# Editing a nanobody against a DsrE/DsrF family protein

The target was an intracellular sulfur oxidation DsrE/DsrF family protein from Burkholderiales.

Target sequence: MSDQAVLKVVLHAPTADALQRARSNAGNLLREEPGAHVKIVLNAQAAIAALDEPQEALDAITWLCPNTLNRANRQNRAPLQVLAHGAILELARLQQDGWAYIRT

Starting nanobody, numbered sequentially: EVQLVESGGGLVQPGGSLTLSCAASGFDSSGYFMAWYRQAPGKKRELVAGIHGNGTAAYMDSVKGRFTISRDNAKNSVYLQMNSLRAEDTAVYYCAATDLANLPNTYWGQGTLVTVSS

Predicted starting complex, target first:
């Protein structure tokens, strides 16, 4: 699919409350626009909350900041994914690639 | 009525291949996270692979490279291609549909048995 014809959204959550909103919004978005590309990017307390509170349907599109994991001495679990770089760099690059950025 | 009907399970030798199918009815699966779970005797049900309407797929680490999940939205169906099967893949495999507008509401099929044995 062409990126220009397909909605691309990255939802950013840095807190546990923001994680809950990101999960709800991602679910609603994917239900309304099943072809949309949706990523959830988590840093700080949201990454820890996601490890502690599984949501397998959305964990598959959820990326954790590696710096957060290292600082908290936590290991990832599938299907959550770990970003190759810190969350801010990855979010900036996604926006350069045409992803709509929404902080929840 | 929401229904998920699995098929394709059976007995297969190690190293063999098998394709599981899940036919969905009573809802449009394109807005759902469609997944295969499995449960071996004495173990908890675990996610094997899942796929969103846009084709984004995720896999548990032990099946990456061997299993492929796919969906055909026109047929309202989901498939799991299982290659290079191992004894530890022996389990009942369940199709599941998670309603993304009502998380964590999940519908389950009745399961299909896969046995990997010499």
């Amino acid at each position: 699919m062409s990126d220009q014809a397909v909605l691309k959204v990255v939802l950013h959550a840095p807190t546990a409350d923001a994680l809950q909103r990101a999960r709800s919004n991602a679910g609603n978005l994917l239900r309304e626009e099943p072809g949309a590309h949706v990523k959830i990017v988590l840093n700080a307390q949201a990454a820890i909350a996601a490890l502690d509170e599984p949501q397998e349907a959305l964990d598959a599109i959820t990326w954790l900041c590696p710096n957060t994991l290292n600082r908290a001495n936590r290991q990832n679990r599938a299907p959550l994914q770990v970003l190759a770089h810190g969350a801010i760099l990855e979010l900036a690059r996604l926006q350069q690639d045409g992803w709509a950025y929404i902080r929840t | 009525e929401v229904q998920l009907v699995e098929s394709g399970g059976g007995l297969v030798q190690p190293g063999g291949s098998l394709t599981l199918s899940c036919a969905a009815s009573g809802f449009d699966s394109s807005g759902y996270f469609m997944a295969w779970y499995r449960q071996a005797p004495g173990k908890k049900r675990e996610l094997v692979a899942g796929i969103h309407g846009n084709g984004t797929a995720a896999y548990m680490d032990s099946v990456k490279g061997r299993f492929t999940i796919s969906r055909d939205n026109a047929k309202n169906s989901v498939y799991l291609q299982m290659n290079s099967l191992r004894a530890e893949d022996t389990a009942v495999y369940y199709c599941a549909a998670t309603d993304l507008a009502n998380l964590p509401n999940t519908y389950w099929g009745q399961g299909t048995l896969v046995t990997v044995s010499s």

All structures and binding outcomes here were computed, not measured.

## Design 1: Ser30Phe

The takeaway for Ser30Phe was that predicted binding improved. Both side chains at this CDR1 position rested against target Pro34, but an aromatic ring plausibly covered more of the nonpolar proline. This design became the incumbent, the base for further edits.

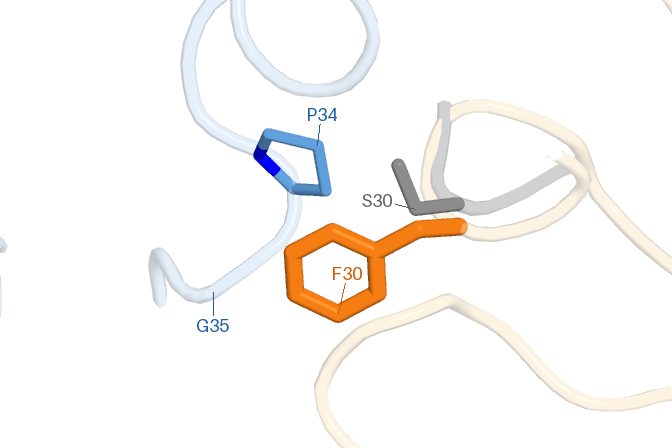
Ser30Phe beside target Pro34 and Gly35, with the old side chain gray, the new one orange and target residues blue. Throughout, dashed lines are the polar contacts of just the one model drawn; the description keeps to bonds found in a majority of the models.

## Design 2: Pro104Gly

Pro104Gly was predicted to be a roughly neutral change. This CDR3 position lost a marginal contact with target Gln55, while binder Phe33 reached target Glu56 and binder Leu103 reached target Arg23 and Gln55. The added contacts brought no clear benefit, and the incumbent stayed.

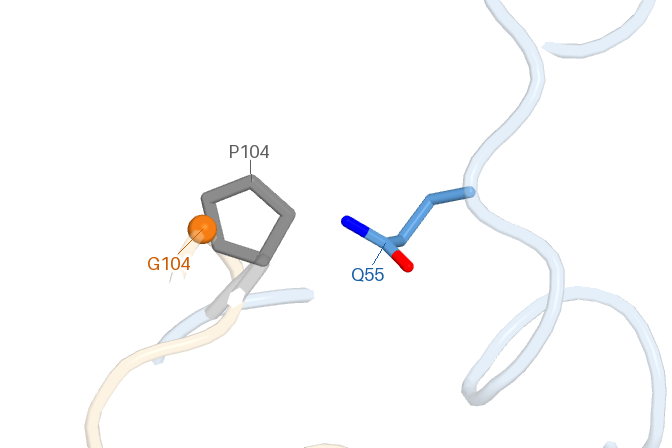
Pro104Gly beside target Gln55.

## Design 3: Ala58Met/Tyr59Phe/Ala101Asp

The expectation for Ala58Met/Tyr59Phe/Ala101Asp was much weaker binding. In CDR2, residue 58 moved from target Ala60 to Ala57, and residue 59 stopped grazing target Ala78. In CDR3, Asp101 traded alanine's packing against target Arg31 for hydrogen bonds to target Ser24 and Asn28. The nanobody shifted, separating its Phe30 from target Pro34 and its Tyr32 from target Arg31. The new bonds apparently could not compensate.

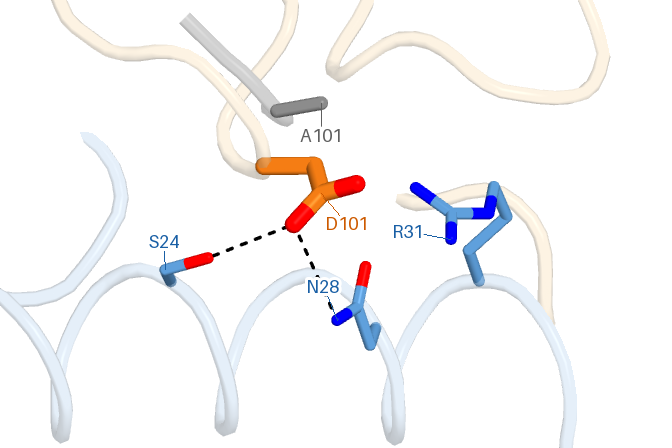
Ala101Asp near target Ser24, Asn28 and Arg31, with the old binder laid onto the new pose.

## Design 4: Gly31Leu/Phe33Trp/Asn54Ile

Built into the incumbent, Gly31Leu/Phe33Trp/Asn54Ile greatly loosened modelled binding. In CDR1, Leu31 leaned on target Pro34, and Trp33 kept the contacts with target Ala57 and Ala60. In CDR2, Ile54 touched target Gly35 and His37 but lacked asparagine's hydrogen bonds to the target backbone at Pro34 and Ala36. The salt bridge from binder Asp99 to target Arg31 also vanished, so lost polar contacts may have contributed.

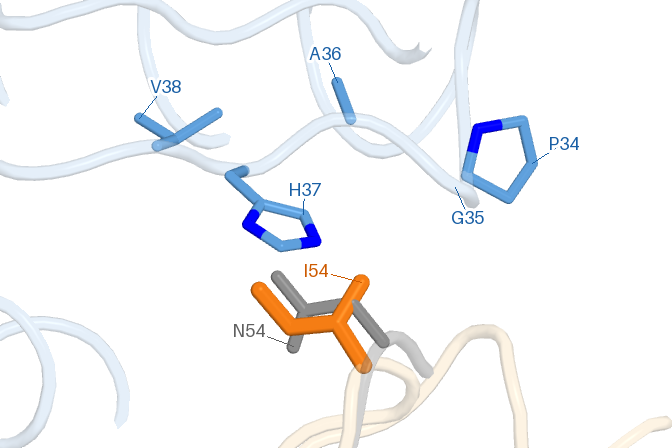
Asn54Ile along target Pro34 through Val38.

## Design 5: Asn54Gly

Asn54Gly weakened predicted binding. Glycine retained the main-chain hydrogen bond to target Pro34 but lost the bond to target Ala36 and the packing against target Gly35. Elsewhere, binder Tyr32 left target Arg31, while contacts formed with target Ile61 and Gln55. This single edit suggested that asparagine's amide helped fasten CDR2 to the target loop.

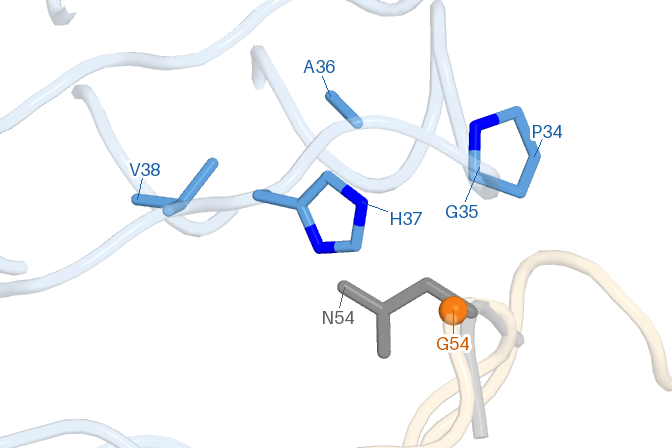
Asn54Gly along target Pro34 through Val38.

## Design 6: Tyr32Arg

For Tyr32Arg, the upshot was that computed binding deteriorated. The CDR1 tyrosine had lain against target Arg31 and hydrogen-bonded to it. Its replacement put two positive charges close together, probably turning an attraction into a repulsion.

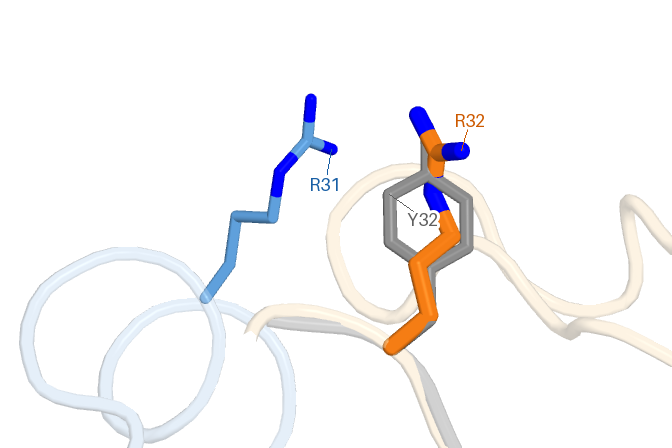
Tyr32Arg beside target Arg31.

## Design 7: Phe30Tyr/Leu100Gly/Ala101Ser

Phe30Tyr/Leu100Gly/Ala101Ser was predicted to give a far worse binder. Binder Tyr30 still covered target Pro34 and added a hydrogen bond to the target backbone at Gly35. In CDR3, however, Leu100 had nestled against target Gly27, Leu30 and Arg31, whereas glycine only brushed Gly27 and Asn28. Binder Ser101 also lost alanine's contact with target Arg31. Stripping nonpolar contact from this helix was the likely cost.

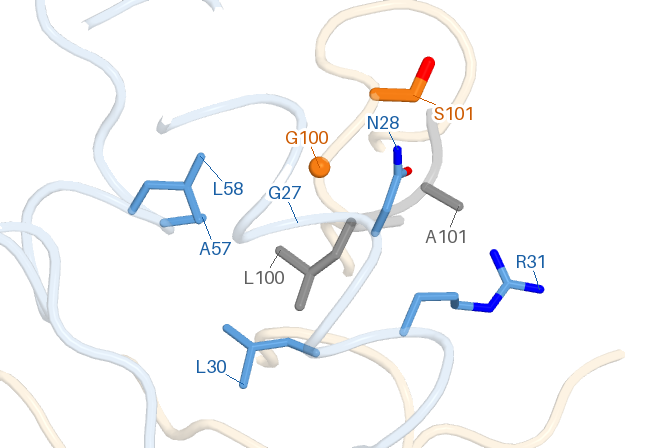
Leu100Gly/Ala101Ser near target Gly27, Asn28, Leu30 and Arg31.

## Design 8: Gly31Trp/Phe33Trp/Leu103Trp

Gly31Trp/Phe33Trp/Leu103Trp was expected to weaken binding severely. Previously, binder Gly31 had skimmed target Leu30, Arg31 and Pro34, binder Phe33 had covered target Ala57 and Ala60, and binder Leu103 had met target Leu58. The variant could not be placed reliably, so crowding by the bulky tryptophans remained a conjecture.

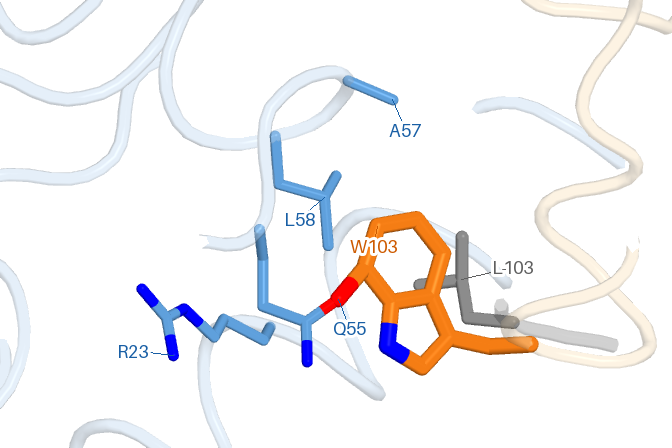
Leu103Trp with target Arg23, Gln55, Ala57 and Leu58.

## Design 9: Tyr32Arg/Asp99Ser

Introduced into the incumbent, Tyr32Arg/Asp99Ser sharply loosened predicted binding. The edits removed two partners of target Arg31, the CDR1 tyrosine and the salt-bridging CDR3 aspartate, and no dependable pose emerged. The drop exceeded that for Tyr32Arg alone, suggesting that the negative charge at binder position 99 mattered.

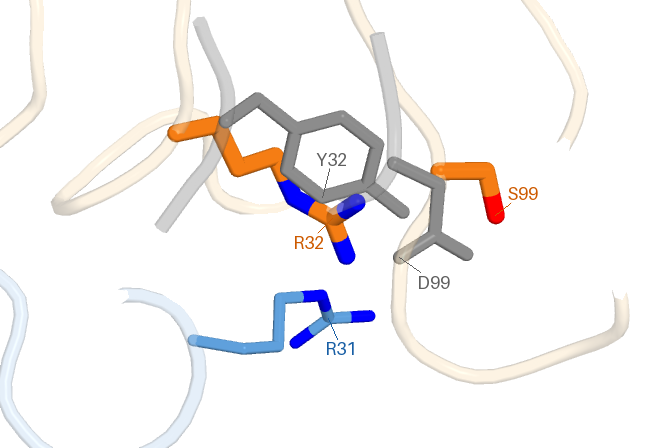
Tyr32Arg/Asp99Ser near target Arg31, laid onto the earlier design's pose.

## Design 10: Phe30Trp/Tyr32Asp/Leu103Thr

Phe30Trp/Tyr32Asp/Leu103Thr greatly weakened modelled binding. The original residues had contacted target Pro34, Arg31 and Leu58, respectively. Aspartate might have seemed a natural partner for arginine, but the variant's placement was too uncertain for contacts to explain the result.

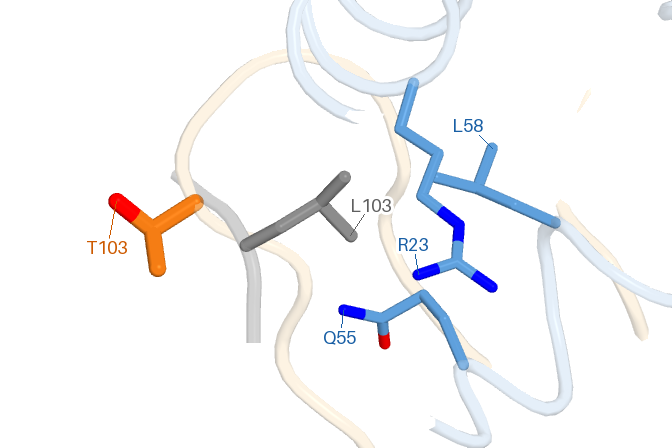
Leu103Thr with target Arg23, Gln55 and Leu58.

## Design 11: Phe30Arg/Pro104Ala

The takeaway for Phe30Arg/Pro104Ala was better predicted binding. Binder Arg30 still lay against target Pro34, plausibly through its hydrocarbon stem, while binder Ala104 lost proline's faint contact with target Gln55. Binder Phe33 exchanged target Ala60 for Glu56, and binder Leu103 gained target Arg23 and Gln55. Similar gains had accompanied the neutral Pro104Gly, so they did not by themselves explain the improvement. Neither edit was tested alone, and both passed into the new incumbent.

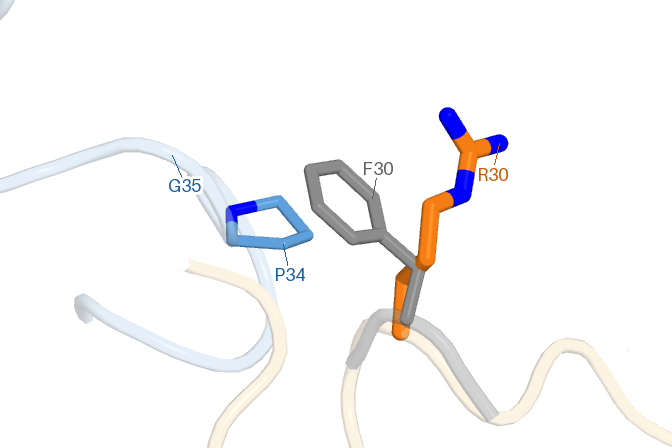
Phe30Arg beside target Pro34 and Gly35.

## Design 12: Leu100Ser

Leu100Ser was predicted to give a worse binder. Serine kept leucine's contacts with target Gly27 and Leu30 and added Arg31, although binder Leu103 left target Arg23. A small polar side chain probably buried less nonpolar surface, even while touching the same neighbours.

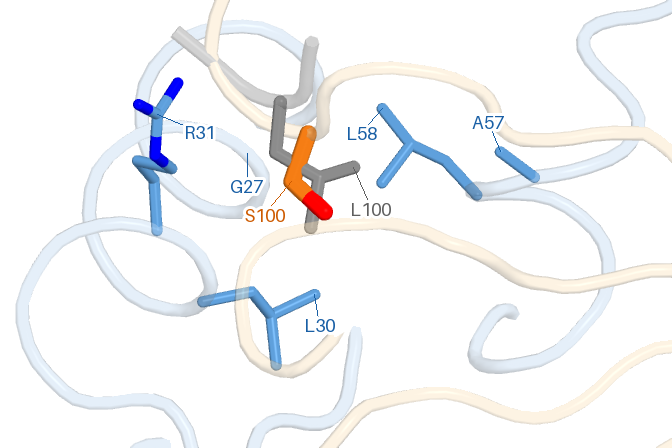
Leu100Ser among target Gly27, Leu30, Arg31, Ala57 and Leu58.

## Design 13: Gly53Leu/Leu100His

The expectation for Gly53Leu/Leu100His was far weaker binding. Gly53 in CDR2 had only grazed target Pro34, while binder Leu100 had sat against target Gly27 and Leu30. Leucine may have strained CDR2, or histidine may have been too polar, but without a trustworthy pose neither explanation could be checked.

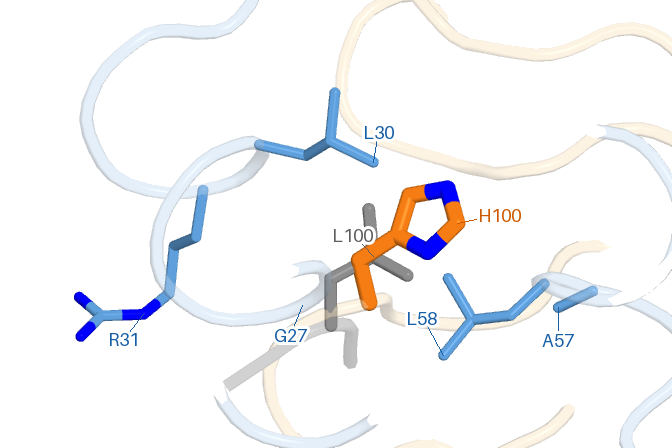
Leu100His with target Gly27, Leu30, Arg31, Ala57 and Leu58.

## Design 14: Leu100Met

Placed in the incumbent, Leu100Met roughly preserved computed binding. Methionine kept target Gly27, gave up Leu30 and reached Arg31, Ala57 and Leu58, while binder Leu103 lost target Leu58. One sizeable hydrophobic side chain apparently substituted for another. The edit was not adopted here.

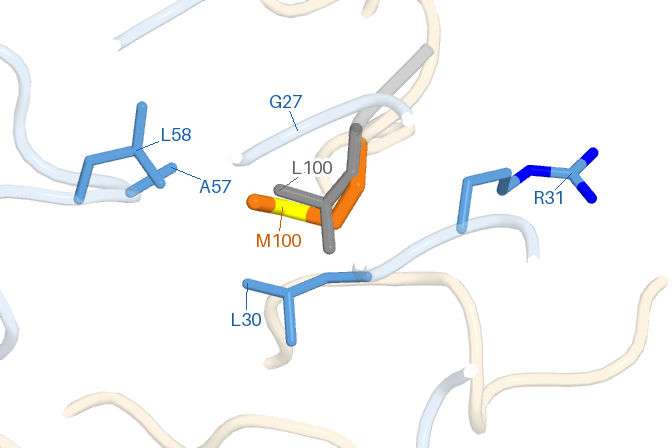
Leu100Met among target Gly27, Leu30, Arg31, Ala57 and Leu58.

## Design 15: Tyr32Ile/His52Ala/Leu100Tyr

Tyr32Ile/His52Ala/Leu100Tyr severely weakened predicted binding. Binder Ile32 lost tyrosine's contact with target Arg31. In CDR2, Ala52 lost histidine's hydrogen bond to the backbone of target Ala57. Binder Tyr100 bonded there instead and lay against target Leu30, Ala57 and Leu58. The nanobody shifted, perhaps to accommodate that ring, and its Asn54 parted from target Pro34 and Gly35, as did its Leu47 from target Glu56.

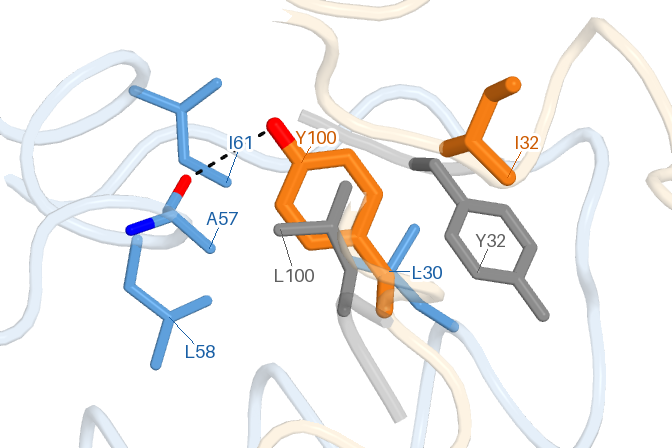
Tyr32Ile/Leu100Tyr with target Leu30, Ala57, Leu58 and Ile61, the old binder laid onto the new pose.

## Design 16: Arg30Phe/His52Ile/Asn54Ser

For Arg30Phe/His52Ile/Asn54Ser, the upshot was that modelled binding held about steady. Binder Phe30 covered target Gly35 as well as Pro34. Both CDR2 positions traded hydrogen bonds to the target backbone for packing, Ile52 against target Leu30 and Ile61, and Ser54 against target His37. Framework Tyr37 lost its hold on target Glu56. New packing may have offset the lost bonds, and the incumbent stayed.

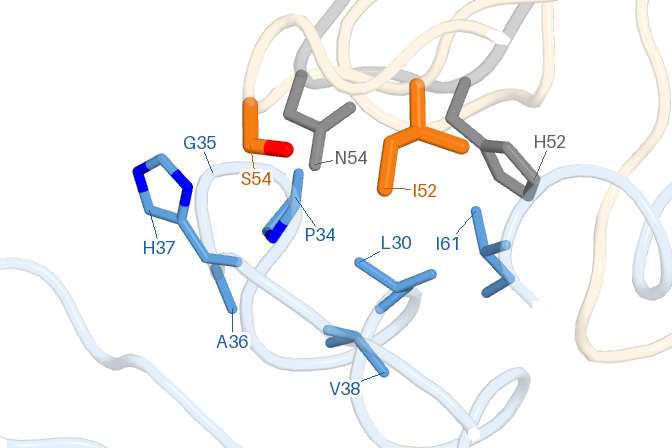
His52Ile/Asn54Ser near target Leu30, Pro34 through Val38, and Ile61.

## Design 17: His52Ile/Tyr59Met/Leu100Met

His52Ile/Tyr59Met/Leu100Met was predicted to give a better binder. Binder Ile52 gave up the hydrogen bond to target Ala57 and only brushed it, Leu30 and Ile61. Binder Met59 lost tyrosine's light contact with target Ala78 and Pro79. Binder Met100 kept target Gly27 and Leu30 and added Arg31. Elsewhere, binder Thr56 gained target Ile61, while binder Leu103 left target Arg23 and Leu58.

Since Leu100Met alone had been neutral, the gain presumably involved one or both CDR2 edits, though the contacts offered no clear reason. All three edits were kept.

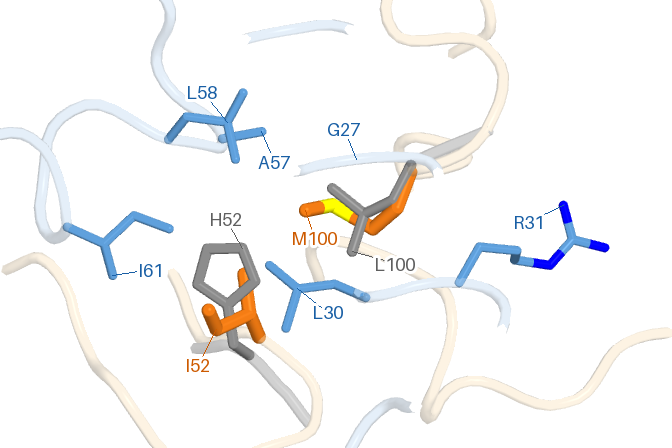
His52Ile/Leu100Met near target Gly27, Leu30, Arg31, Ala57, Leu58 and Ile61.

## What the predictions favored

Design 17 was the best overall, with far better predicted binding than the start and a confidently modelled interface. It carried Ser30Arg/His52Ile/Tyr59Met/Leu100Met/Pro104Ala.

Final sequence: EVQLVESGGGLVQPGGSLTLSCAASGFDSRGYFMAWYRQAPGKKRELVAGIIGNGTAAMMDSVKGRFTISRDNAKNSVYLQMNSLRAEDTAVYYCAATDMANLANTYWGQGTLVTVSS

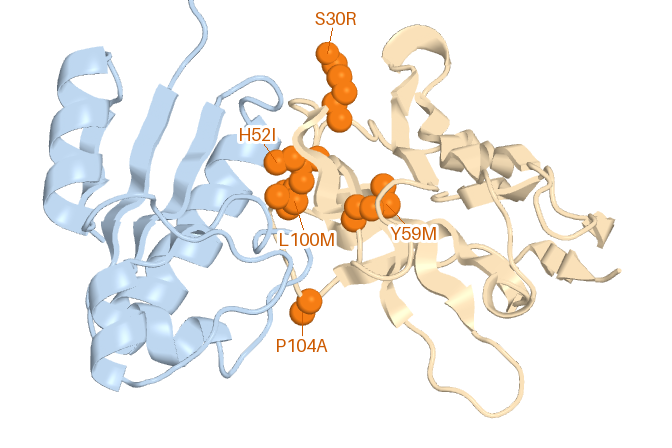
The final complex, with the target pale blue, the binder pale orange and side chains that differ from the start as orange spheres.

Against the target helix bearing Gly27, Leu30 and Arg31, the predictions favored leucine or methionine at binder position 100, flanked by an acidic Asp99 and a small Ala101. Along the target loop from Pro34 to Ala36, they favored a large side chain at binder position 30, such as phenylalanine or arginine, and a hydrogen-bonding asparagine at 54, although serine was tolerated in one combination.

Binder Phe33, Tyr37 and Leu47 supplied aromatic and aliphatic packing around target Glu56, with a hydrogen bond from the tyrosine, and binder Thr56 met target Ala60 and Ile61. None of these was tested alone. Binder position 52 accepted histidine or isoleucine.

The predictions argued against a positive charge at binder position 32, glycine at 54 and a small polar residue at 100. Every combination that introduced tryptophan, or put a ring at position 100, also fared much worse, although the blame could not be assigned to individual edits.